The surface that the binder covers on this target, a ketosteroid isomerase-like protein from Actinomycetes, is made mostly of helices and loops, with a small contribution from a strand. It mixes aromatic and aliphatic side chains with prolines, glycines and some polar and charged residues. The binder is a nanobody (VHH) of 117 residues.

Target sequence: MSTTTTSTALDVVSAYHAAWTSGDLDSAIALVADDVVVHAPGEDVIGKEAYREYLGGFLQIMTGHTPLAAFGDDQQAVLFYFPHTPVTQSAPASERFVVSDGKIKESHLVFDRLSYAPPEEAH

Starting nanobody sequence: EVQLVESGGGLVQPGRSLTLSCAASGFTIDDYLVGWYRQAPGKQRELVAAIYYGVTYYADSVKGRFTISRDNAKNSIYLQMNSLRPEDTALYYCAAFDLDNPFKKYWGQGTQVTVSS

The two are predicted to dock like this:
Amino acid sequence: MSTTTTSTALDVVSAYHAAWTSGDLDSAIALVADDVVVHAPGEDVIGKEAYREYLGGFLQIMTGHTPLAAFGDDQQAVLFYFPHTPVTQSAPASERFVVSDGKIKESHLVFDRLSYAPPEEAH
Amino acid sequence: EVQLVESGGGLVQPGRSLTLSCAASGFTIDDYLVGWYRQAPGKQRELVAAIYYGVTYYADSVKGRFTISRDNAKNSIYLQMNSLRPEDTALYYCAAFDLDNPFKKYWGQGTQVTVSS
Repeated sequence: MSTTTTSTALDVVSAYHAAWTSGDLDSAIALVADDVVVHAPGEDVIGKEAYREYLGGFLQIMTGHTPLAAFGDDQQAVLFYFPHTPVTQSAPASERFVVSDGKIKESHLVFDRLSYAPPEEAH
Repeated sequence: EVQLVESGGGLVQPGRSLTLSCAASGFTIDDYLVGWYRQAPGKQRELVAAIYYGVTYYADSVKGRFTISRDNAKNSIYLQMNSLRPEDTALYYCAAFDLDNPFKKYWGQGTQVTVSS
């Protein structure tokens, strides 16, 4: 079987990331497979519509982002970046993506949940 | 049963002040990131101010004029809006977000603020 790739997984993921971080959720979700599985902290997010709600929810509190690194090959890509929120601008996030047929089919989301924990020292 | 109810909107002249209130019921706001958003006709909704415990955030367009505060005993959040301008005219919403569970969020119905010269 012969395959010709016009874009790498990194190309797809970069377009996806640029779209949603700029608030263009429609364009971002167009690059996501209907049967996507996202392994997020807590619970998995299954399916394109659930993922749209998850991502849209986070966008409501985002105030910007700082990209740090991006790597990928023909099938996978990894992004490392710092989302900015009212709580912090220095909590890192990383996402590893699997791309098939030009669409994101799977991802793993890692972020520092402790940075979003209550800042109070008294109980 | 869970509600966020905004109040305090109205029609004011430029340069005047308003205080918006947001009362929560059915949950406690203590551990939520709570914010005020606004949406003017034909524009996207924007985050205006947010508070999470003692940490506050303000959009550049309102810094120095708006102050967010919370009263956990009254389960309420406030937005003091000073030096109002016509461009502050919008429907103002209160929202609460559970940062440990980002799918858990609540929105109010909105209160209209109109600044007319």

Residues are numbered sequentially along each chain, not by an antibody scheme. Every structure and every shift in binding described here is computed, not measured.

In the starting model, binder L33 in CDR1 and A50 and Y57 in CDR2 gather around target P86, while binder Y52 and Y53 reach the target stretch from Y116 to P119. CDR3 lies mainly along the target helix from E53 to I61, and binder framework residues Y37 and W107 meet target Q60. Each candidate is built from, and compared with, the parent sequence, meaning the best design so far.

Does Y57E leave binding intact?

Result: No, it is predicted to impair binding severely. Binder Y57 rests against target T63 and P86, and with glutamate there the model finds no reliable pose. An aromatic ring is a good partner for a proline ring, which a flexible, charged side chain probably cannot replace.

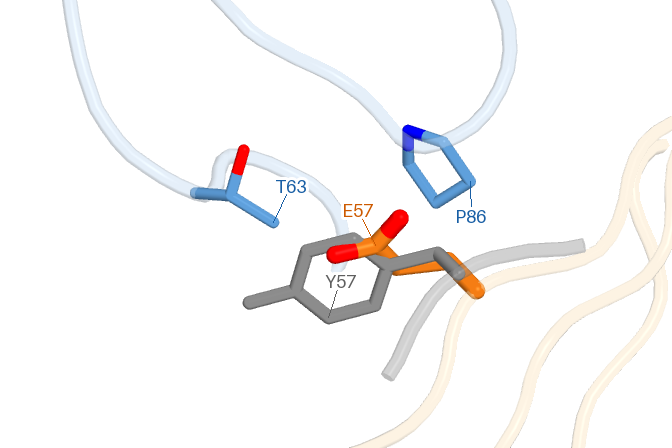
Y57E beside target T63 and P86, with the old side chain in gray, the new one in orange and target residues in blue. Only one of the repeated predictions is pictured each time, with dashes for its possible hydrogen bonds; only those that persist from model to model count as bonds in the text.

Could you say whether L33V/Y53F tends to improve or spoil binding to the target?

Result: It tends to spoil predicted binding, and badly. In the parent sequence, binder L33 touches target P86, and binder Y53 lies against target P118 and P119. The candidate shortens the leucine and removes the tyrosine hydroxyl, and it cannot be placed with confidence. Because the changes come together, neither can be singled out as the cause.

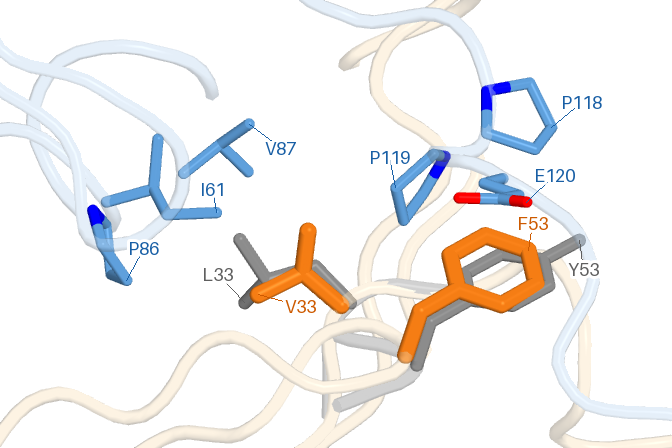
L33V/Y53F with target I61, P86, V87, P118, P119 and E120.

True or false: with F97V/F103L, the binder no longer binds the target as well as the parent sequence does?

Result: True, it is expected to bind less well. Binder F97 contacts target Q60 and I61, and binder F103 contacts target V45, E53 and Y54. Both CDR3 replacements are hydrophobic but smaller, and no dependable pose emerges. Less coverage of the target helix is a plausible cause, though either change could be responsible.

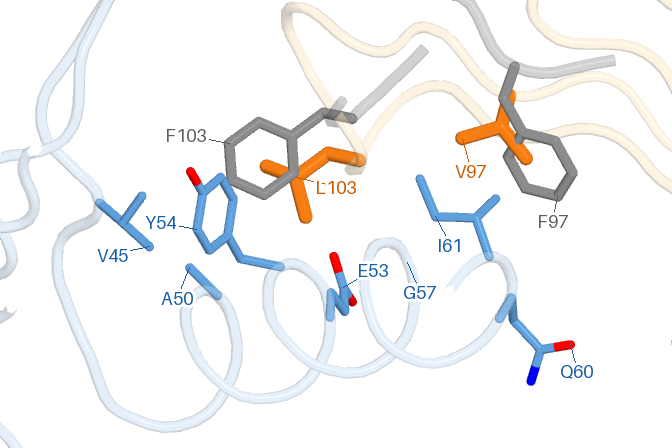
F97V/F103L with target V45, E53, Y54, G57, Q60 and I61.

Is Y57R harmful or helpful to the complex with the target?

Result: Harmful, and greatly so in the prediction. Arginine replaces the ring that meets target T63 and P86, leaving the binding arrangement uncertain. Since a positive charge fares poorly here just as a negative one does, the trouble is probably the loss of the ring or the presence of any charge.

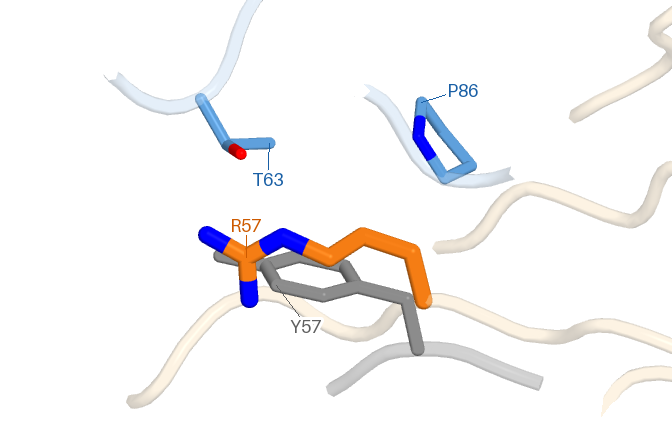
Y57R next to target T63 and P86.

How would you rate Y57N as a change to the nanobody's binding?

Result: Harmful, most likely, with weaker computed binding. Asparagine is small, polar and neutral, and no trustworthy pose replaces the tyrosine's fit against target T63 and P86. The setback is smaller than with glutamate or arginine, suggesting that losing the ring has a cost and that charge adds to it.

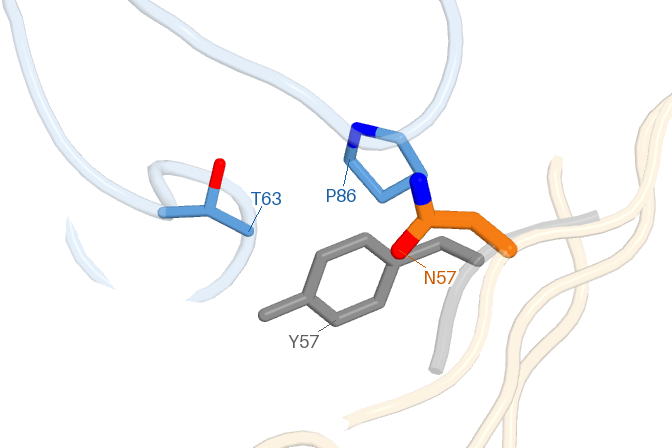
Y57N alongside target T63 and P86.

Does the Y52I candidate retain, exceed or fall short of the binding of the parent sequence?

Result: It falls far short in the prediction. Binder Y52 sits against target V87 and Y116 and forms a hydrogen bond to the Y116 backbone. With isoleucine, the nanobody has no well-defined placement. This short, branched side chain lacks both the reach and the hydroxyl of tyrosine, and either loss could matter.

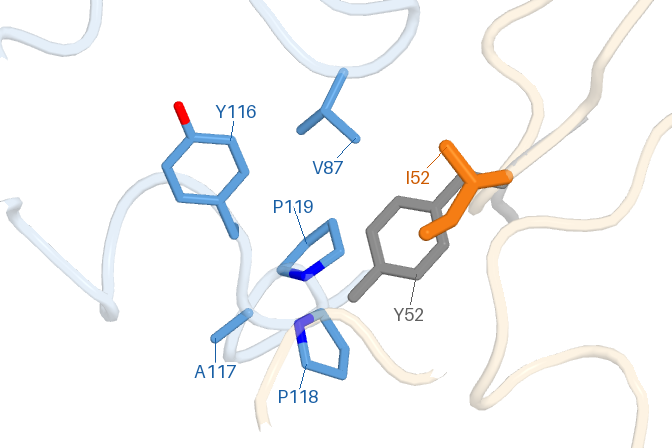
Y52I with target V87 and the stretch from Y116 to P119.

Does Y52F/Y57L leave binding intact?

Result: No, modelled binding is much weaker. Phenylalanine keeps the ring at binder position 52 but has no hydroxyl to offer the backbone of target Y116. Leucine at binder position 57 is nonpolar but has no flat face for target T63 and P86. No convincing pose is found, and the two effects cannot be separated.

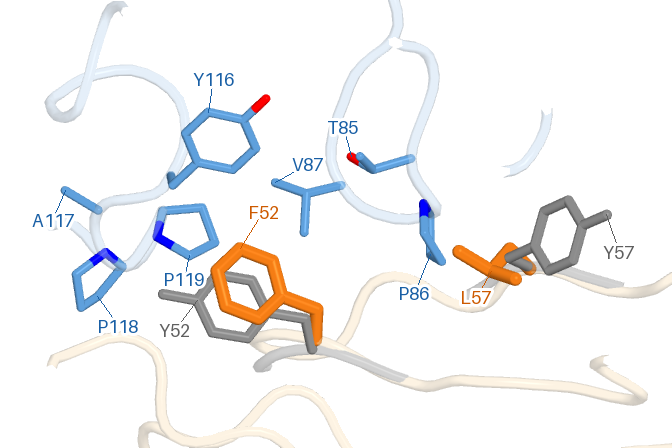
Y52F/Y57L laid onto the earlier design's pose, with target T85 to V87 and Y116 to P119.

Would you expect P102Q to improve or spoil binding to the target?

Result: It is predicted to improve it. Glutamine keeps the contact that proline makes with target Y54, while neighbouring binder F103 gains contacts with target G57, F58 and I61. Proline restricts the backbone, so replacing it may let CDR3 seat that phenylalanine more fully against the helix. P102Q is carried forward into the parent sequence.

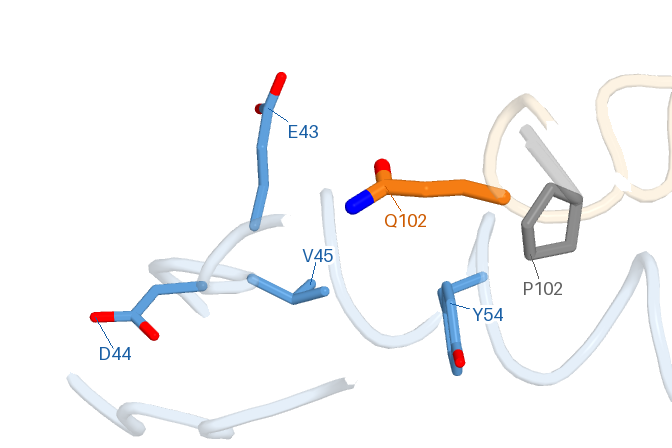
P102Q with target E43, D44, V45 and Y54.

True or false: with Y53V, the binder no longer holds the target as well as the parent sequence does?

Result: True, its computed binding is weaker. Binder Y53 spans target P118 and P119, whereas valine reaches only P118. Adjacent prolines present an extended nonpolar surface, which a broad ring seems to cover better than a short side chain can.

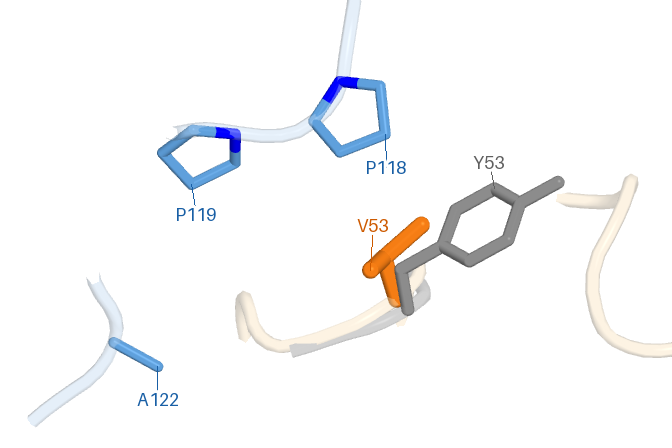
Y53V near target P118, P119 and A122.

Is Y52L harmful or helpful to the complex?

Result: Harmful, according to the model. In the current parent sequence, binder Y52 touches target V87, Y116 and A117 and hydrogen-bonds to the Y116 backbone. Leucine keeps only the V87 contact. Binder L33 newly meets target I61, and binder Y53 meets target A117, but these gains apparently do not make up for the missing tyrosine.

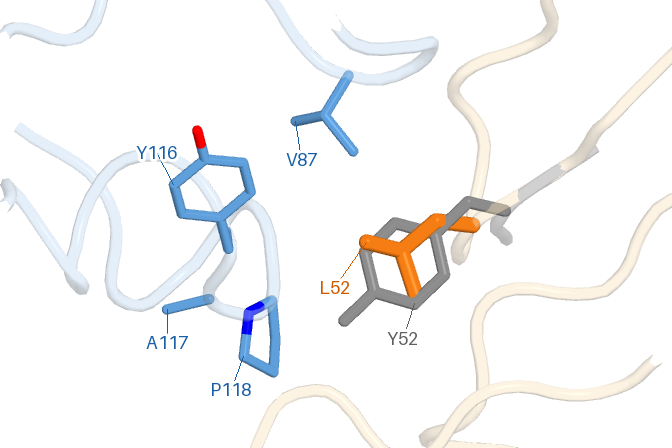
Y52L with target V87, Y116, A117 and P118.

How would you rate D100M for its effect on binding?

Result: Beneficial, most likely, with stronger predicted binding. Binder D100 in CDR3 only grazes target R113. Methionine lies against target A117 and P118, and its backbone forms a hydrogen bond to R113. Although aspartate might look like the natural partner for an arginine, a long nonpolar side chain seems better suited to the alanine and proline nearby. D100M joins the parent sequence.

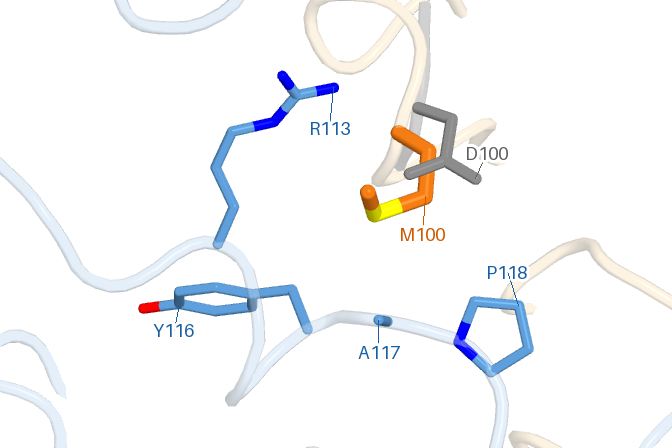
D100M with target R113, Y116, A117 and P118.

Does the Y53L/F103R candidate retain, exceed or fall short of the parent sequence's binding?

Result: It is predicted to fall well short, by a large margin. Binder F103 now nestles among target Y54, G57, F58, I61 and F111, while binder Y53 covers target P118 and P119. With both rings gone, the model cannot settle on a pose. Putting a charge into the hydrophobic surroundings of F103 is probably costly, but the leucine may contribute too.

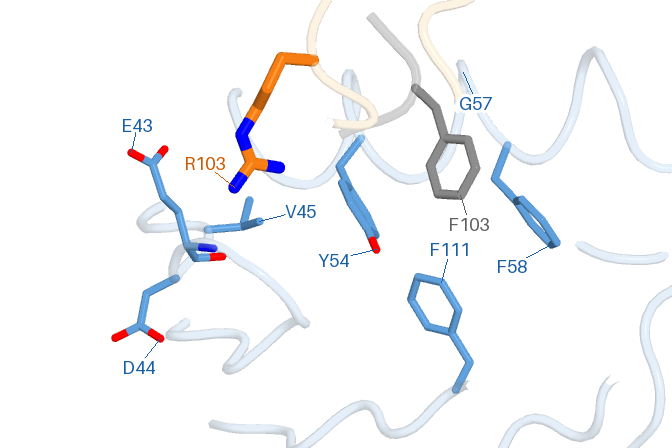
F103R laid onto the earlier design's pose, with target E43 to V45, Y54, G57, F58 and F111.

Does F97I/K105E leave binding intact?

Result: Yes, and it is predicted to improve it. Isoleucine preserves the contacts of binder F97 with target Q60 and I61. At binder position 105, the lysine's salt bridge to target E53 gives way to a hydrogen bond from glutamate to the backbone of target G57. Binder L33 and L99 also gain contact with target I61, and L99 with target V87. Closer nonpolar packing may outweigh the lost salt bridge, but neither change can take the credit alone. Both are carried forward.

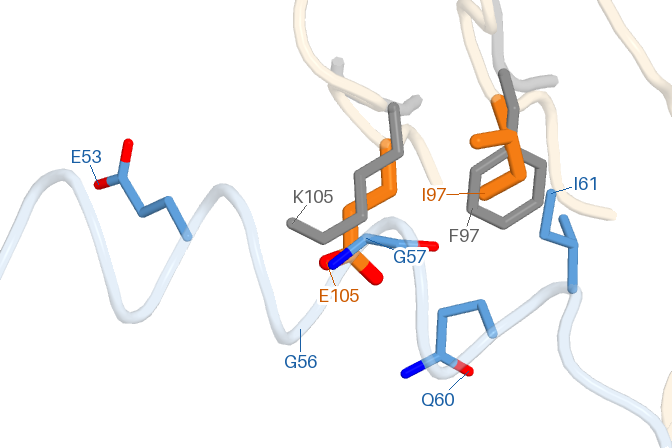
F97I/K105E with target E53, G56, G57, Q60 and I61.

Could you say whether L33F tends to improve or spoil binding?

Result: It tends to improve modelled binding. Binder L33 touches target I61 and P86, and phenylalanine keeps these contacts while extending to target V87. Binder A50 loses its contact with P86, yet the larger ring probably fills the hydrophobic space between helix and loop more completely. L33F becomes part of the parent sequence.

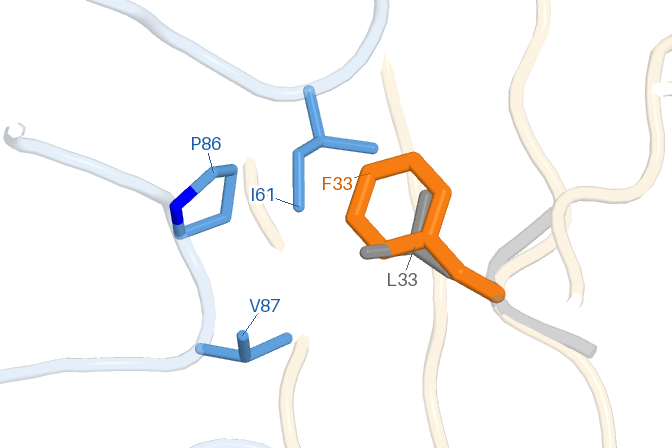
L33F among target I61, P86 and V87.

True or false: with F33D, the binder no longer binds as well as the parent sequence does?

Result: True, it is expected to bind far less well. Where phenylalanine fits against target I61, P86 and V87, aspartate only brushes I61 and V87. Binder L99 also loses contact with target V87. A short, charged side chain presumably leaves this nonpolar patch underfilled and finds no partner for its charge.

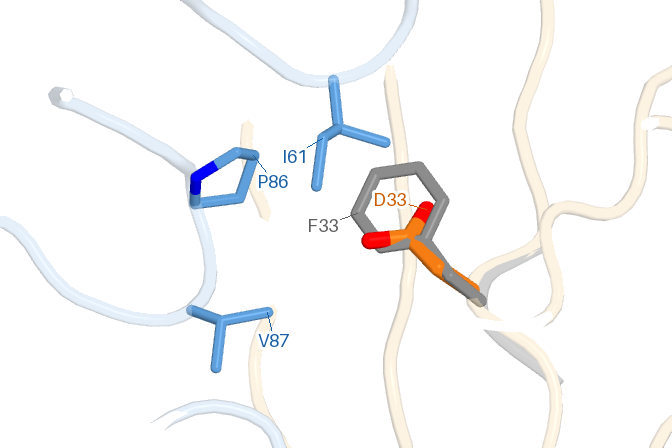
F33D among target I61, P86 and V87.

Is Y32H harmful or helpful to the complex with the target?

Result: Neither; the prediction is roughly neutral. Binder position 32 makes no lasting contact with the target as either tyrosine or histidine. That probably explains why it tolerates the change despite sitting next to binder F33. The parent sequence keeps Y32.

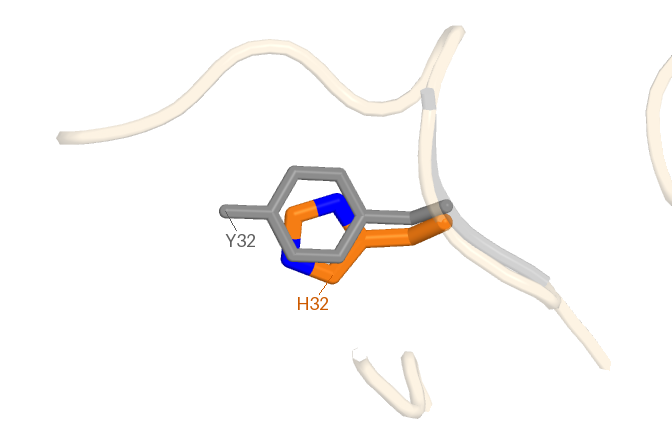
Y32H, with no target residue close enough to be drawn.

How would you rate V55I as a change to the nanobody's binding?

Result: Neutral, most likely, with computed binding about the same. Binder V55 in CDR2 only skims target P86 and P119. Isoleucine makes contact with target V87, but binder E105 loses its packing against target G57. The gain and the loss may offset each other, and V55 stays.

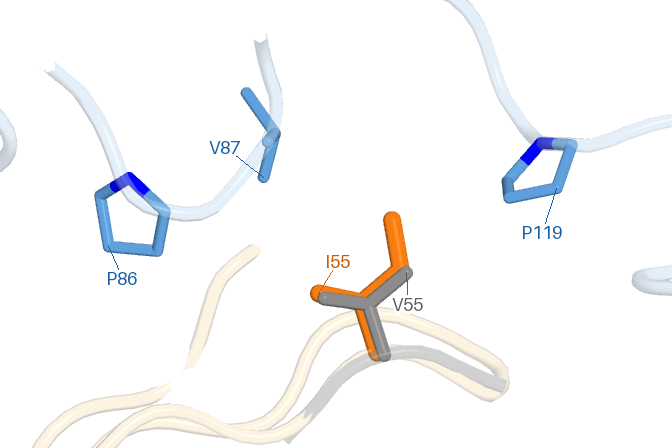
V55I near target P86, V87 and P119.

Does the Q102L candidate retain, exceed or fall short of the binding of the parent sequence?

Result: It retains about the same predicted binding. Binder Q102 leans on target Y54 and hydrogen-bonds to the backbone of target E43. Leucine gives up that bond but touches target E43, V45 and Y54, apparently an even trade. The similar outcomes fit the idea that the earlier gain here comes from removing proline. Q102 stays.

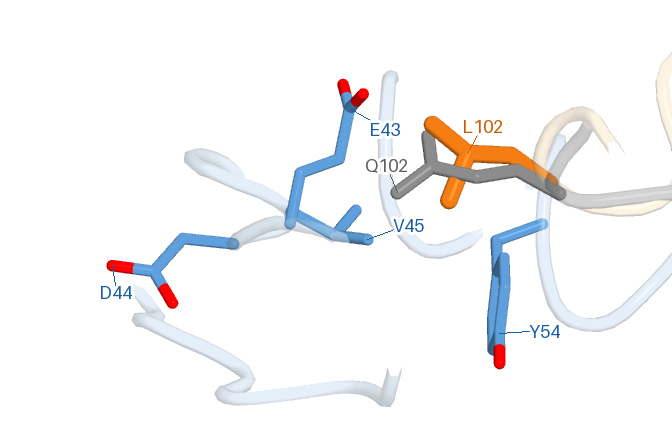
Q102L with target E43, D44, V45 and Y54.

Does Y52D leave binding intact?

Result: No, it impairs modelled binding. Aspartate still touches target V87 but loses the tyrosine's contact with target A117 and its hydrogen bond to the backbone of target Y116. A new contact between binder M100 and target R113 does not compensate. Like leucine, aspartate seems too short to bridge these parts of the target, so Y52 stays.

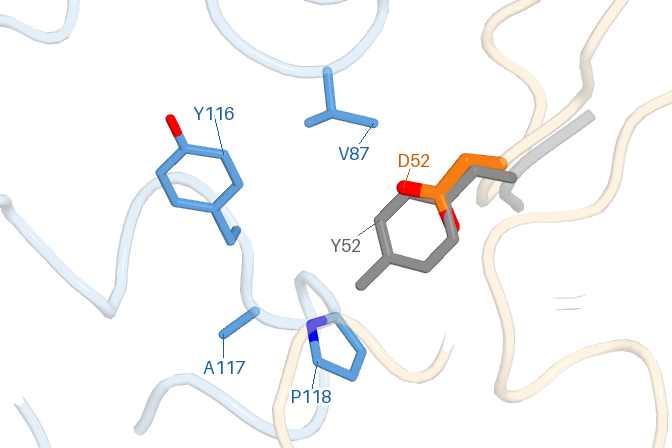
Y52D with target V87, Y116, A117 and P118.

The best design overall carries L33F/F97I/D100M/P102Q/K105E. It is predicted to bind far better than the starting nanobody, and its interface is modelled with confidence.

Final nanobody sequence: EVQLVESGGGLVQPGRSLTLSCAASGFTIDDYFVGWYRQAPGKQRELVAAIYYGVTYYADSVKGRFTISRDNAKNSIYLQMNSLRPEDTALYYCAAIDLMNQFKEYWGQGTQVTVSS

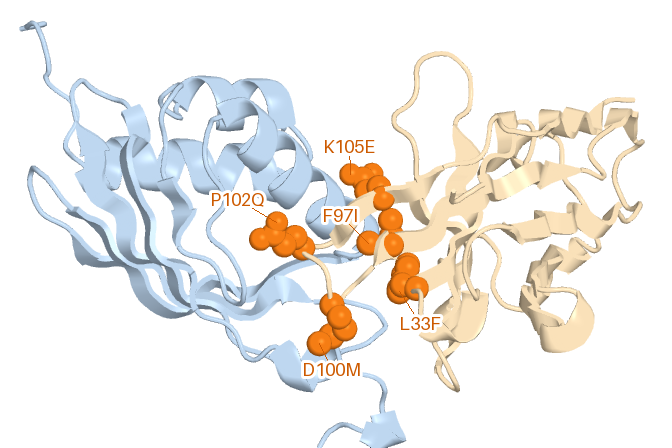
The whole final complex, with the target in pale blue, the binder in pale orange and the side chains that differ from the start as orange spheres.

For this target, the predictions favor a binder that covers nonpolar patches with large hydrophobic side chains and adds hydrogen bonds to exposed backbone. In CDR2 they favor tyrosines: binder Y52 bridging target V87 and the Y116 backbone, binder Y53 across target P118 and P119, and binder Y57 against target T63 and P86. At binder position 33, phenylalanine is the best of the residues tried against target I61, P86 and V87.

In CDR3, the favored design places M100 by target R113 and A117, L99 against target I61, V87 and Y116, and F103 among target Y54, F58, I61 and F111, although L99 is never varied and F103 never alone. Binder position 102 accepts glutamine or leucine. Binder I97 and E105 are favored as a pair along the target helix, where the unchanged framework residues Y37 and W107 also meet target Q60. Binder positions 32 and 55 tolerate the modest changes tried.

The predictions argue against charge at binder position 57, aspartate at 33 or 52, proline at 102, smaller side chains in place of these CDR2 tyrosines and, less certainly, giving up the aromatic ring at 103.